Binder design against a Gp6-like head-tail connector protein

A tyrosine is the only aromatic residue in this site on a bacterial Gp6-like head-tail connector protein. It sits on a helical surface among glycines and aliphatic side chains, with lysines and aspartates nearby.

Target sequence: MSVIKLAVAKGYLDVIHNADDAKLQALLDGAEDEAAQYMNKALDDLSTDDGLPGSVVLGVMLLLQAAYQATPDDAEKLRRAAEVKLAPYRCGWGA

Starting 65-residue minibinder: SSDDEEEFRELLKLLIKILKFYKKSGKNKRKYQELLQKIQNGEVKDEEEAMKVFRQITKLLDEEE

Co-folded model of the target and the binder:
């Protein structure tokens, strides 16, 4: 179960068919877990009446892209880019 | 700052990609097109406005489920 909807992720990744929905949901859950671990914050705690911060949405999408579409070489670049988006939200890090 | 401007531009790119996808395949094609046109007309000028569009997209997707 994810805070960001699978349909959002499918639109971002340009996935028209439904054949990978279970795989994509699992990878999206994993990307959200990775983001939460990096920030030391649950995404539910960051989600307000206005939703998640834009940086967090971008970071999770980059992690998901790394897991689903990226070549091995590109995946590391995407993961580092995701960390840049998530870093401002790290608990106790340098706030 | 340059980081804020880069984040805003990347957020717009994400929104445009999602909107173009659902303009073709979504149940509320007209509404997705209206949101896309708002961005393309320059009516979304900062991150706050971009996140309002994101929430509107999420709401439309909920209505389709």
């Amino acid at each position: 179960m994810s805070v960001i909807k699978l349909a959002v992720a499918k639109g971002y990744l340009d996935v028209i068919h439904n054949a990978d929905d279970a795989k994509l949901q699992a990878l999206l859950d994993g990307a959200e877990d990775e983001a939460a671990q990096y920030m030391n914050k649950a995404l539910d705690d960051l989600s307000t009446d206005d939703g998640l911060p834009g940086s967090v949405v971008l970071g999770v999408m980059l992690l998901l892209q790394a897991a689903y579409q990226a070549t091995p070489d590109d995946a590391e670049k995407l993961r580092r880019a995701a960390e840049v988006k998530l870093a401002p939200y790290r608990c106790g890090w340098g706030a | 700052s340059s980081d804020d401007e880069e984040e805003f531009r990347e957020l717009l790119k994400l929104l445009i990609k999602i909107l173009k996808f659902y303009k073709k395949s979504g149940k509320n094609k007209r509404k997705y097109q209206e949101l896309l046109q708002k961005i393309q007309n320059g009516e979304v000028k900062d991150e706050e406005e971009a996140m309002k569009v994101f929430r509107q997209i999420t709401k439309l997707l909920d209505e389709e489920e």

All structures and changes in binding were computed, and none was checked by measurement. Each candidate was built on the best design so far, the incumbent, and compared with it. Mutations were always in the binder, and the residues they contacted belong to the target.

The starting binder used its first helix to cover the target's Gly11, Tyr12, Leu58 and Met61, and its third helix to reach Lys5, Val8, Asp50 and Val57. Both helices met the target's Ala7 and Gly54.

The first candidate changed tyrosine 22 to phenylalanine and glutamate 65 to isoleucine. The tyrosine, in the first helix, lay against Ala7 and hydrogen-bonded to its backbone, while the terminal glutamate only grazed Lys5. The result was a large predicted loss. Phe22 still touched Ala7 but had no hydroxyl for the hydrogen bond, a plausible cause. Ile65 found no lasting partner, and the binder's Asp62 stopped packing against Lys5.

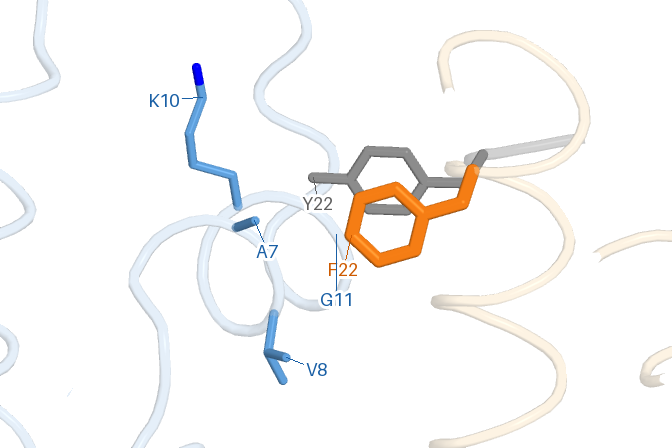
Tyrosine 22 to phenylalanine near the target's Ala7 and Val8, with the old side chain gray, the new one orange and target residues blue. Only one of the repeated predictions is pictured each time, with dashes for its possible hydrogen bonds; the description keeps to bonds found in a majority of the models.

Next came isoleucine 18 to valine and phenylalanine 21 to asparagine. Both first-helix residues rested on Gly11, and the ring also reached Asp14, Val15 and Ile16. This candidate scored far below the incumbent. The replacements touched only Gly11. Glycine leaves its backbone exposed, and a shorter side chain paired with a polar one may have covered it poorly.

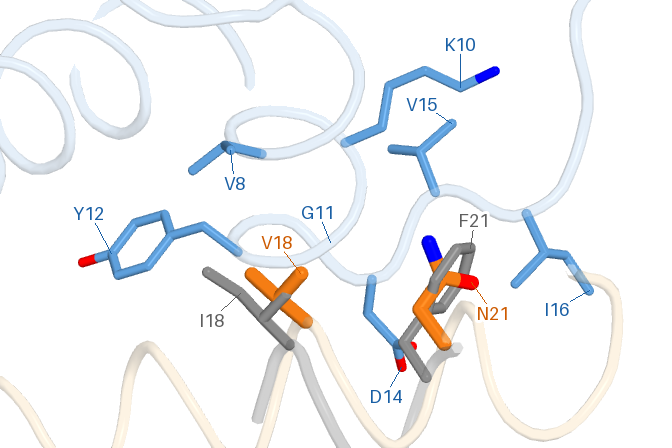
Phenylalanine 21 to asparagine and isoleucine 18 to valine, with the target's Gly11, Asp14, Val15 and Ile16.

Another candidate combined phenylalanine 21 to valine with phenylalanine 54 to leucine, the latter replacing a third-helix ring that lay on Val8 and Val57. It was expected to be a stronger binder and became the incumbent. Val21 kept Gly11 and Asp14, and Leu54 kept Val57. Both stayed hydrophobic but touched less of the target, so the contacts did not explain the gain.

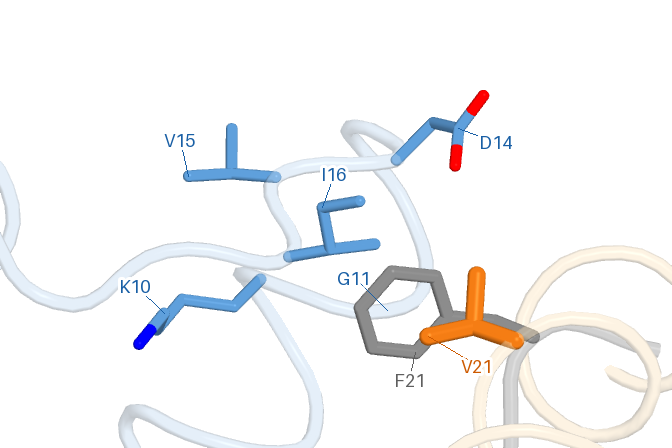
Phenylalanine 21 to valine beside the target's Gly11, Asp14, Val15 and Ile16.

Isoleucine 18 to tryptophan was then paired with aspartate 62 to glutamine. The isoleucine now touched Gly11 and Tyr12, and the third-helix aspartate formed a salt bridge with Lys5. Affinity was expected to fall sharply, and no reliable complex emerged. The indole may have been too bulky so near the target's backbone, and glutamine lacked the charge to pair with lysine.

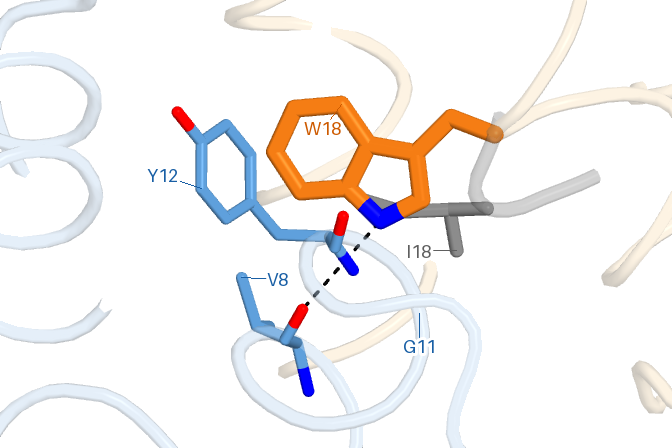
Isoleucine 18 to tryptophan near the target's Val8, Gly11 and Tyr12.

The same two sites were revisited with isoleucine 18 to leucine and aspartate 62 to threonine, alongside leucine 61 to threonine. That third-helix leucine had covered Lys5, Ala7 and Val8. The predicted loss was again large, with the binder's placement uncertain. Shrinking a hydrophobic anchor while removing the neighboring charge could account for it, so the effect of Leu18 remained unknown.

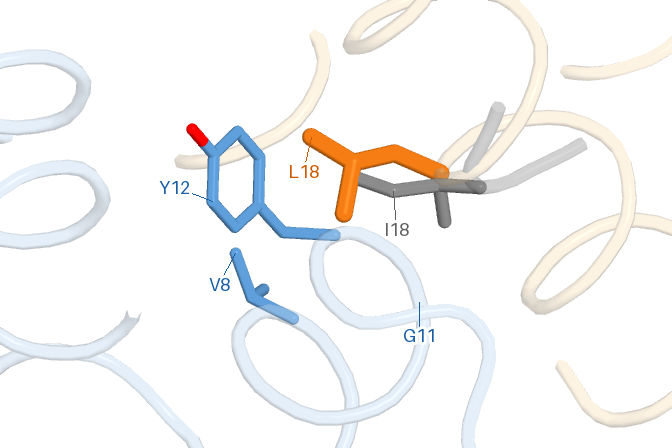
Isoleucine 18 to leucine with the target's Val8, Gly11 and Tyr12.

Three third-helix mutations followed: glutamate 47 to aspartate, leucine 54 to glutamine and leucine 61 to tyrosine. The glutamate had hydrogen-bonded to the backbone of Gly54, and the leucines lay on Val57 and on Lys5, Ala7 and Val8, respectively. The candidate scored far below the incumbent and could not be placed with confidence. A polar amide against valine and a bulky ring at position 61 were both plausible liabilities.

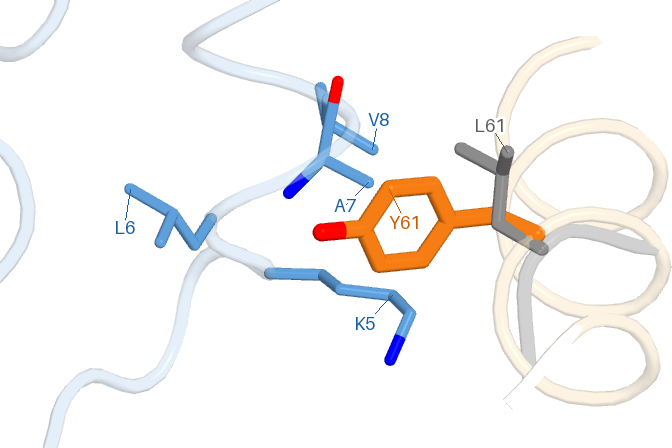
Leucine 61 to tyrosine, overlaid on the earlier design's pose, by the target's Lys5, Ala7 and Val8.

Leucine 54 to phenylalanine restored the starting residue opposite Val57, while aspartate 62 to asparagine altered the partner of Lys5. This was expected to be a much weaker binder. Phe54 regained Val8, but Asn62 offered Lys5 a hydrogen bond in place of the salt bridge. The missing charge was a likely cause, although the ring's effect was not separated from it.

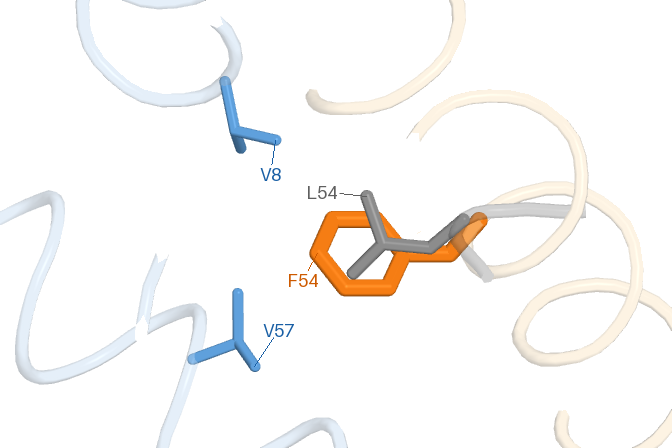
Leucine 54 to phenylalanine facing the target's Val8 and Val57.

The following candidate carried tyrosine 22 to proline, threonine 58 to serine and glutamate 65 to aspartate. In the incumbent, the tyrosine held Ala7 and touched Gly11, the third-helix threonine leaned on Lys5, and the glutamate formed a salt bridge with that lysine. The mutations were expected to reduce affinity greatly. Pro22 met Ile16 instead, Ser58 hardly reached Lys5, and Asp65 lost it. The binder's Leu14 also left Leu58 and Met61, suggesting that the helix had shifted, perhaps distorted by proline.

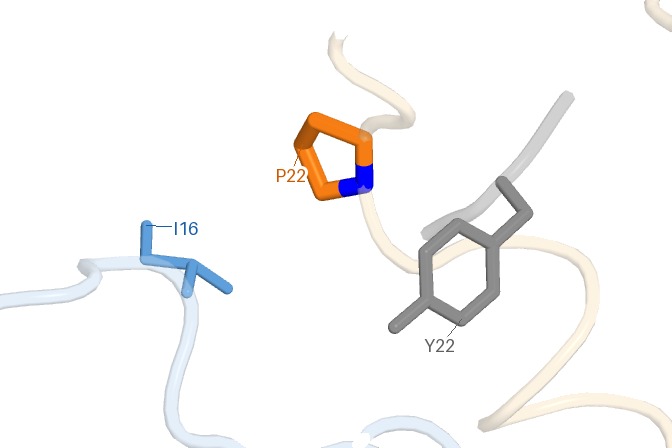
Tyrosine 22 to proline near the target's Ile16, with the old binder overlaid on the new pose.

Leucine 14 to glutamate and leucine 61 to glutamate introduced a charge into each contacting helix. Leu14 had nestled against Tyr12, Leu58 and Met61, and Leu61 against Lys5, Ala7 and Val8. A large predicted loss followed, with no dependable binding arrangement. Carboxylates are costly to strip of water, and these largely nonpolar surfaces probably offered little in return.

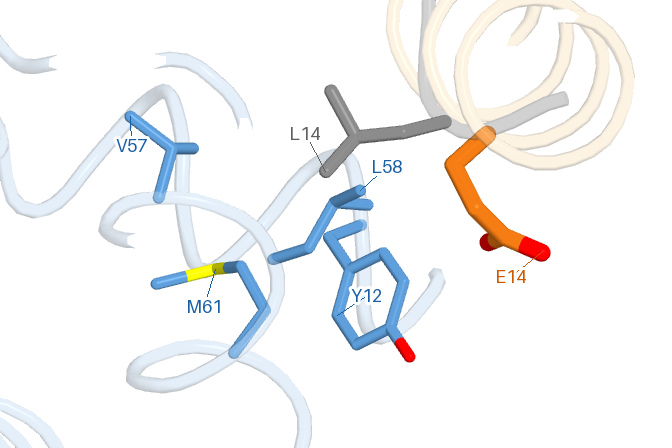
Leucine 14 to glutamate, overlaid on the earlier design's pose, among the target's Tyr12, Leu58 and Met61.

Tyrosine 22 to histidine, glutamate 47 to serine and threonine 58 to valine were tried together. The old residues had hydrogen-bonded to the Ala7 and Gly54 backbones and touched Lys5, respectively. The candidate scored far below the incumbent. Val58 retained Lys5, but His22 merely brushed Ala7 and Ser47 had no steady partner. The binder's Glu7 also lost its hydrogen bond to Ser55. The shorter side chains at 22 and 47 probably could not span the gap.

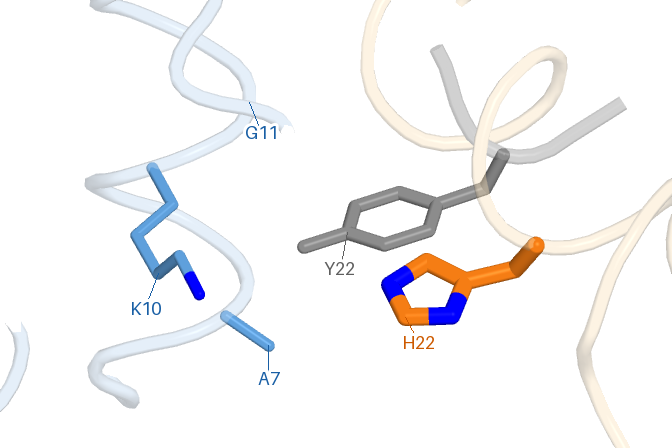
Tyrosine 22 to histidine beside the target's Ala7, Lys10 and Gly11.

Glutamate 7 to leucine was combined with leucine 54 to tyrosine. The first-helix glutamate had lain against Ser55 and hydrogen-bonded to its backbone, while the leucine touched Val57. The pair was expected to enhance affinity, and both mutations were carried forward. Leu7 stayed on Ser55, and Tyr54 spanned Val8 and Val57. Better nonpolar coverage may have outweighed the loss of the hydrogen bonds from the binder's Glu7 and Glu47.

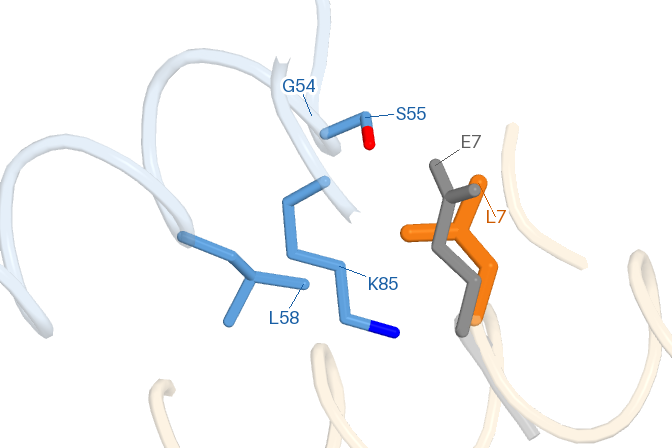
Glutamate 7 to leucine near the target's Gly54, Ser55 and Leu58.

The next mutations were glutamate 10 to aspartate and tyrosine 22 to isoleucine. The first-helix glutamate touched Leu58 and formed a salt bridge with Lys85, and the tyrosine still bonded to Ala7. This candidate was expected to be a weaker binder. Asp10 preserved both interactions, whereas Ile22 scarcely reached Ala7. The binder's Leu14 and Val21 also lost Met61 and Asp14, respectively. Removal of the tyrosine was the likelier cause.

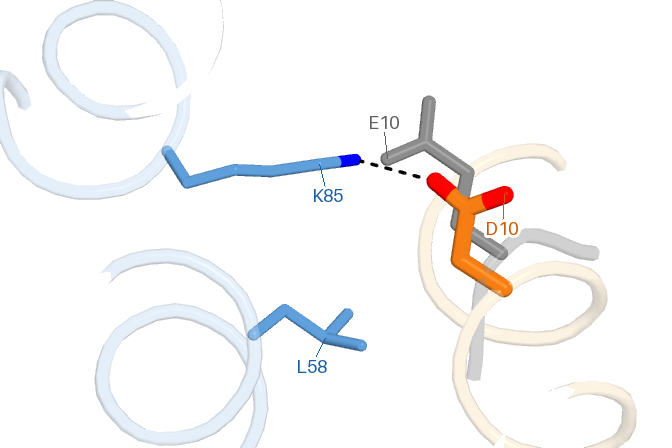
Glutamate 10 to aspartate with the target's Leu58 and Lys85.

Leucine 7 to methionine, leucine 61 to proline and glutamate 65 to asparagine replaced the contact with Ser55, the cover over Lys5, Ala7 and Val8, and a salt bridge to Lys5. They produced a large predicted loss. Met7 extended to Gly54 and Leu58, but Pro61 made no lasting contact and Asn65 only grazed the target's Asn18. Proline probably disturbed the third helix as well as removing its anchor.

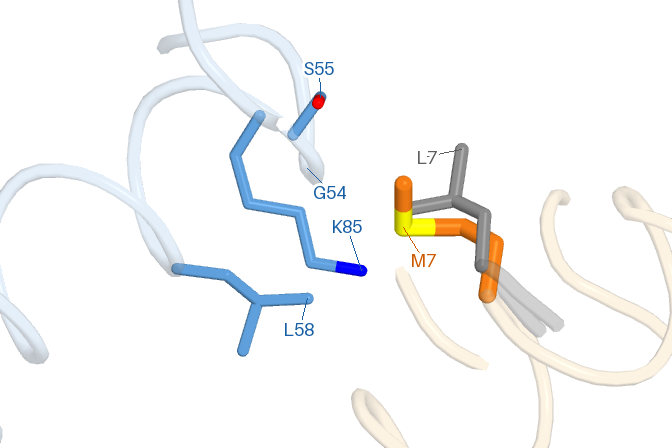
Leucine 7 to methionine near the target's Gly54, Ser55 and Leu58.

Leucine 11 to phenylalanine and leucine 14 to alanine came with leucine 61 to glutamate. The first-helix Leu11 had rested on Gly54 and Leu58, Leu14 on Tyr12, Leu58 and Met61, and Leu61 on Lys5, Ala7 and Val8. The candidate scored far below the incumbent, and its position on the target was unresolved. Crowding at Gly54, a cavity beside Tyr12 and a poorly solvated charge could each have contributed.

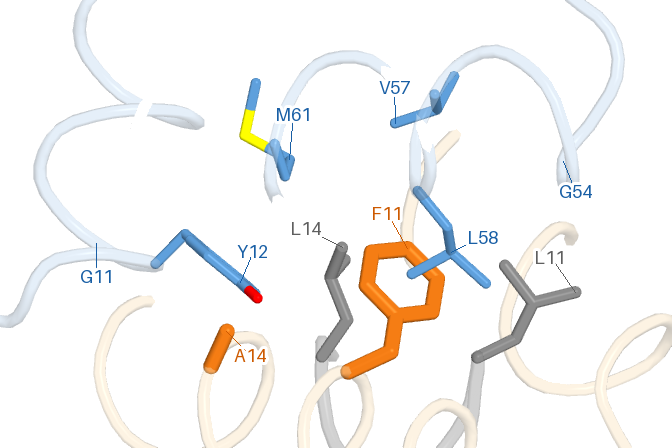
Leucine 14 to alanine and leucine 11 to phenylalanine, with the target's Tyr12, Gly54, Leu58 and Met61.

In the third helix, methionine 51 to phenylalanine, arginine 55 to histidine and aspartate 62 to leucine were introduced together. The methionine had covered Gly54, the arginine had hydrogen-bonded to the Asp50 backbone, and the aspartate had paired with Lys5. Predicted affinity dropped steeply, and no trustworthy complex was obtained. Leucine could not form the salt bridge, histidine probably lacked arginine's reach, and a rigid ring may have fitted poorly over glycine.

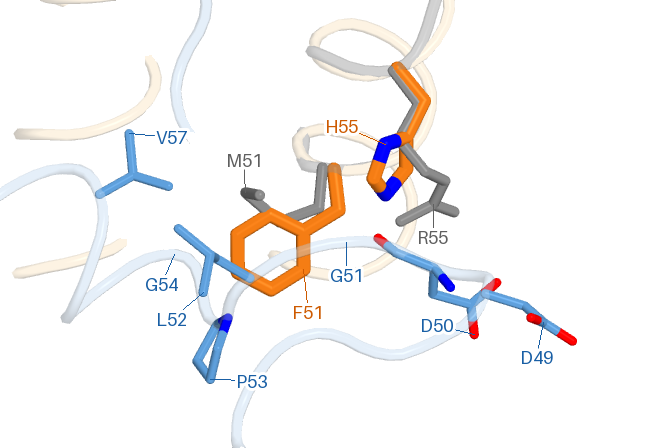
Methionine 51 to phenylalanine and arginine 55 to histidine, overlaid on the earlier design's pose, near the target's Asp50, Pro53 and Gly54.

Another candidate combined glutamate 10 to aspartate, leucine 14 to phenylalanine and serine 25 to threonine, all in the first helix. The glutamate had contacted Leu58 and Lys85, the leucine Tyr12, Leu58 and Met61, and the serine nothing consistently. This was a predicted gain, and the candidate became the incumbent. Phe14 kept the leucine's partners and added Val8 and Val57. Asp10 left Leu58 but held the Lys85 salt bridge, and Thr25 stayed clear of the target. Fuller packing of the hydrophobic patch was the most plausible reason, though it was not tested alone.

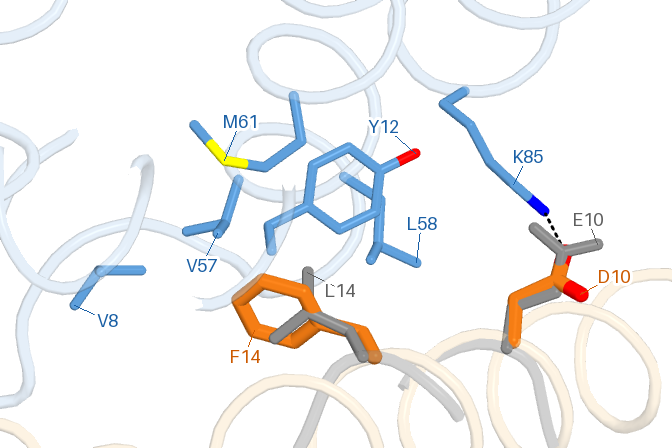
Leucine 14 to phenylalanine and glutamate 10 to aspartate, with the target's Val8, Tyr12, Val57, Leu58, Met61 and Lys85.

Aspartate 10 to glutamate, at the Lys85 salt bridge, was then paired with methionine 51 to threonine, over Gly54. The candidate scored below the incumbent. Glu10 maintained the bridge, but Thr51 left Gly54 and only skimmed Asp50. The binder's Tyr54 lost Val57, and its Arg55 lost the hydrogen bond to Asp50, suggesting that methionine had helped seat the third helix.

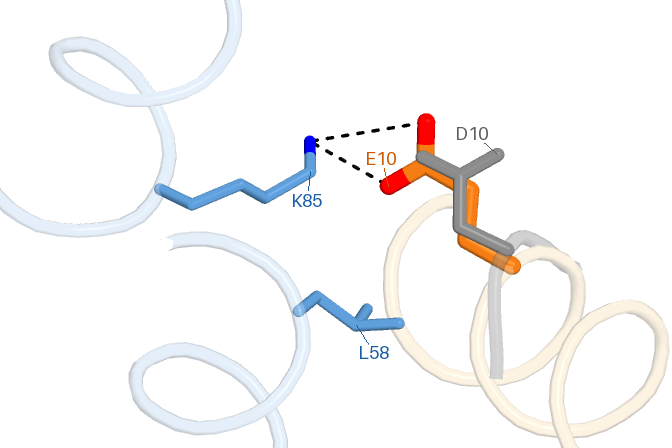
Aspartate 10 to glutamate beside the target's Leu58 and Lys85.

Leucine 7 to valine, phenylalanine 14 to histidine and glutamate 47 to valine altered the contact with Ser55, the ring in the hydrophobic patch and a glancing contact with Gly54. This was expected to be a much weaker binder. Val7 kept Ser55 and Val47 had no steady partner, while His14 retained only Tyr12 and Leu58. The smaller, more polar ring probably left the patch underfilled.

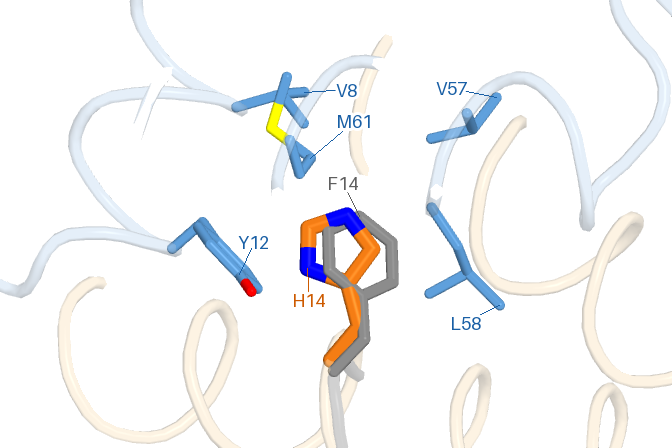
Phenylalanine 14 to histidine among the target's Val8, Tyr12, Val57, Leu58 and Met61.

The best design was the candidate that introduced Asp10, Phe14 and Thr25 on top of the inherited Leu7, Val21 and Tyr54. It scored far above the starting binder, and its interface was modelled with confidence.

Final sequence: SSDDEELFRDLLKFLIKILKVYKKTGKNKRKYQELLQKIQNGEVKDEEEAMKVYRQITKLLDEEE

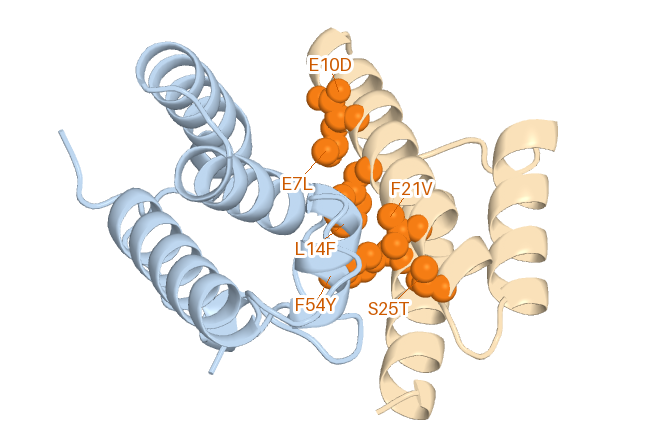
The final complex, with the target pale blue, the binder pale orange and side chains that differ from the start as orange spheres.

The predictions favored a hydrophobic core centered on binder position 14, with phenylalanine reaching the target's Val8, Tyr12, Val57, Leu58 and Met61, and the binder's Tyr54 alongside. Around it, they favored aliphatic binder residues: Leu7 on Ser55, Leu11 and Met51 over Gly54, Ile18 and Val21 over Gly11, and Leu61 on Ala7. At the rim, the preferred designs kept the binder's Tyr22 and Arg55 bonded to the target backbone at Ala7 and Asp50, an acid at position 10 for Lys85, and Thr58 and Asp62 against Lys5.

Every candidate that replaced the binder's Ile18, Tyr22, Leu61 or Asp62 was a predicted loss. The predictions also disfavored small or polar residues at position 14 and prolines in the contacting helices. Because mutations always came in groups, each of these preferences remained an inference.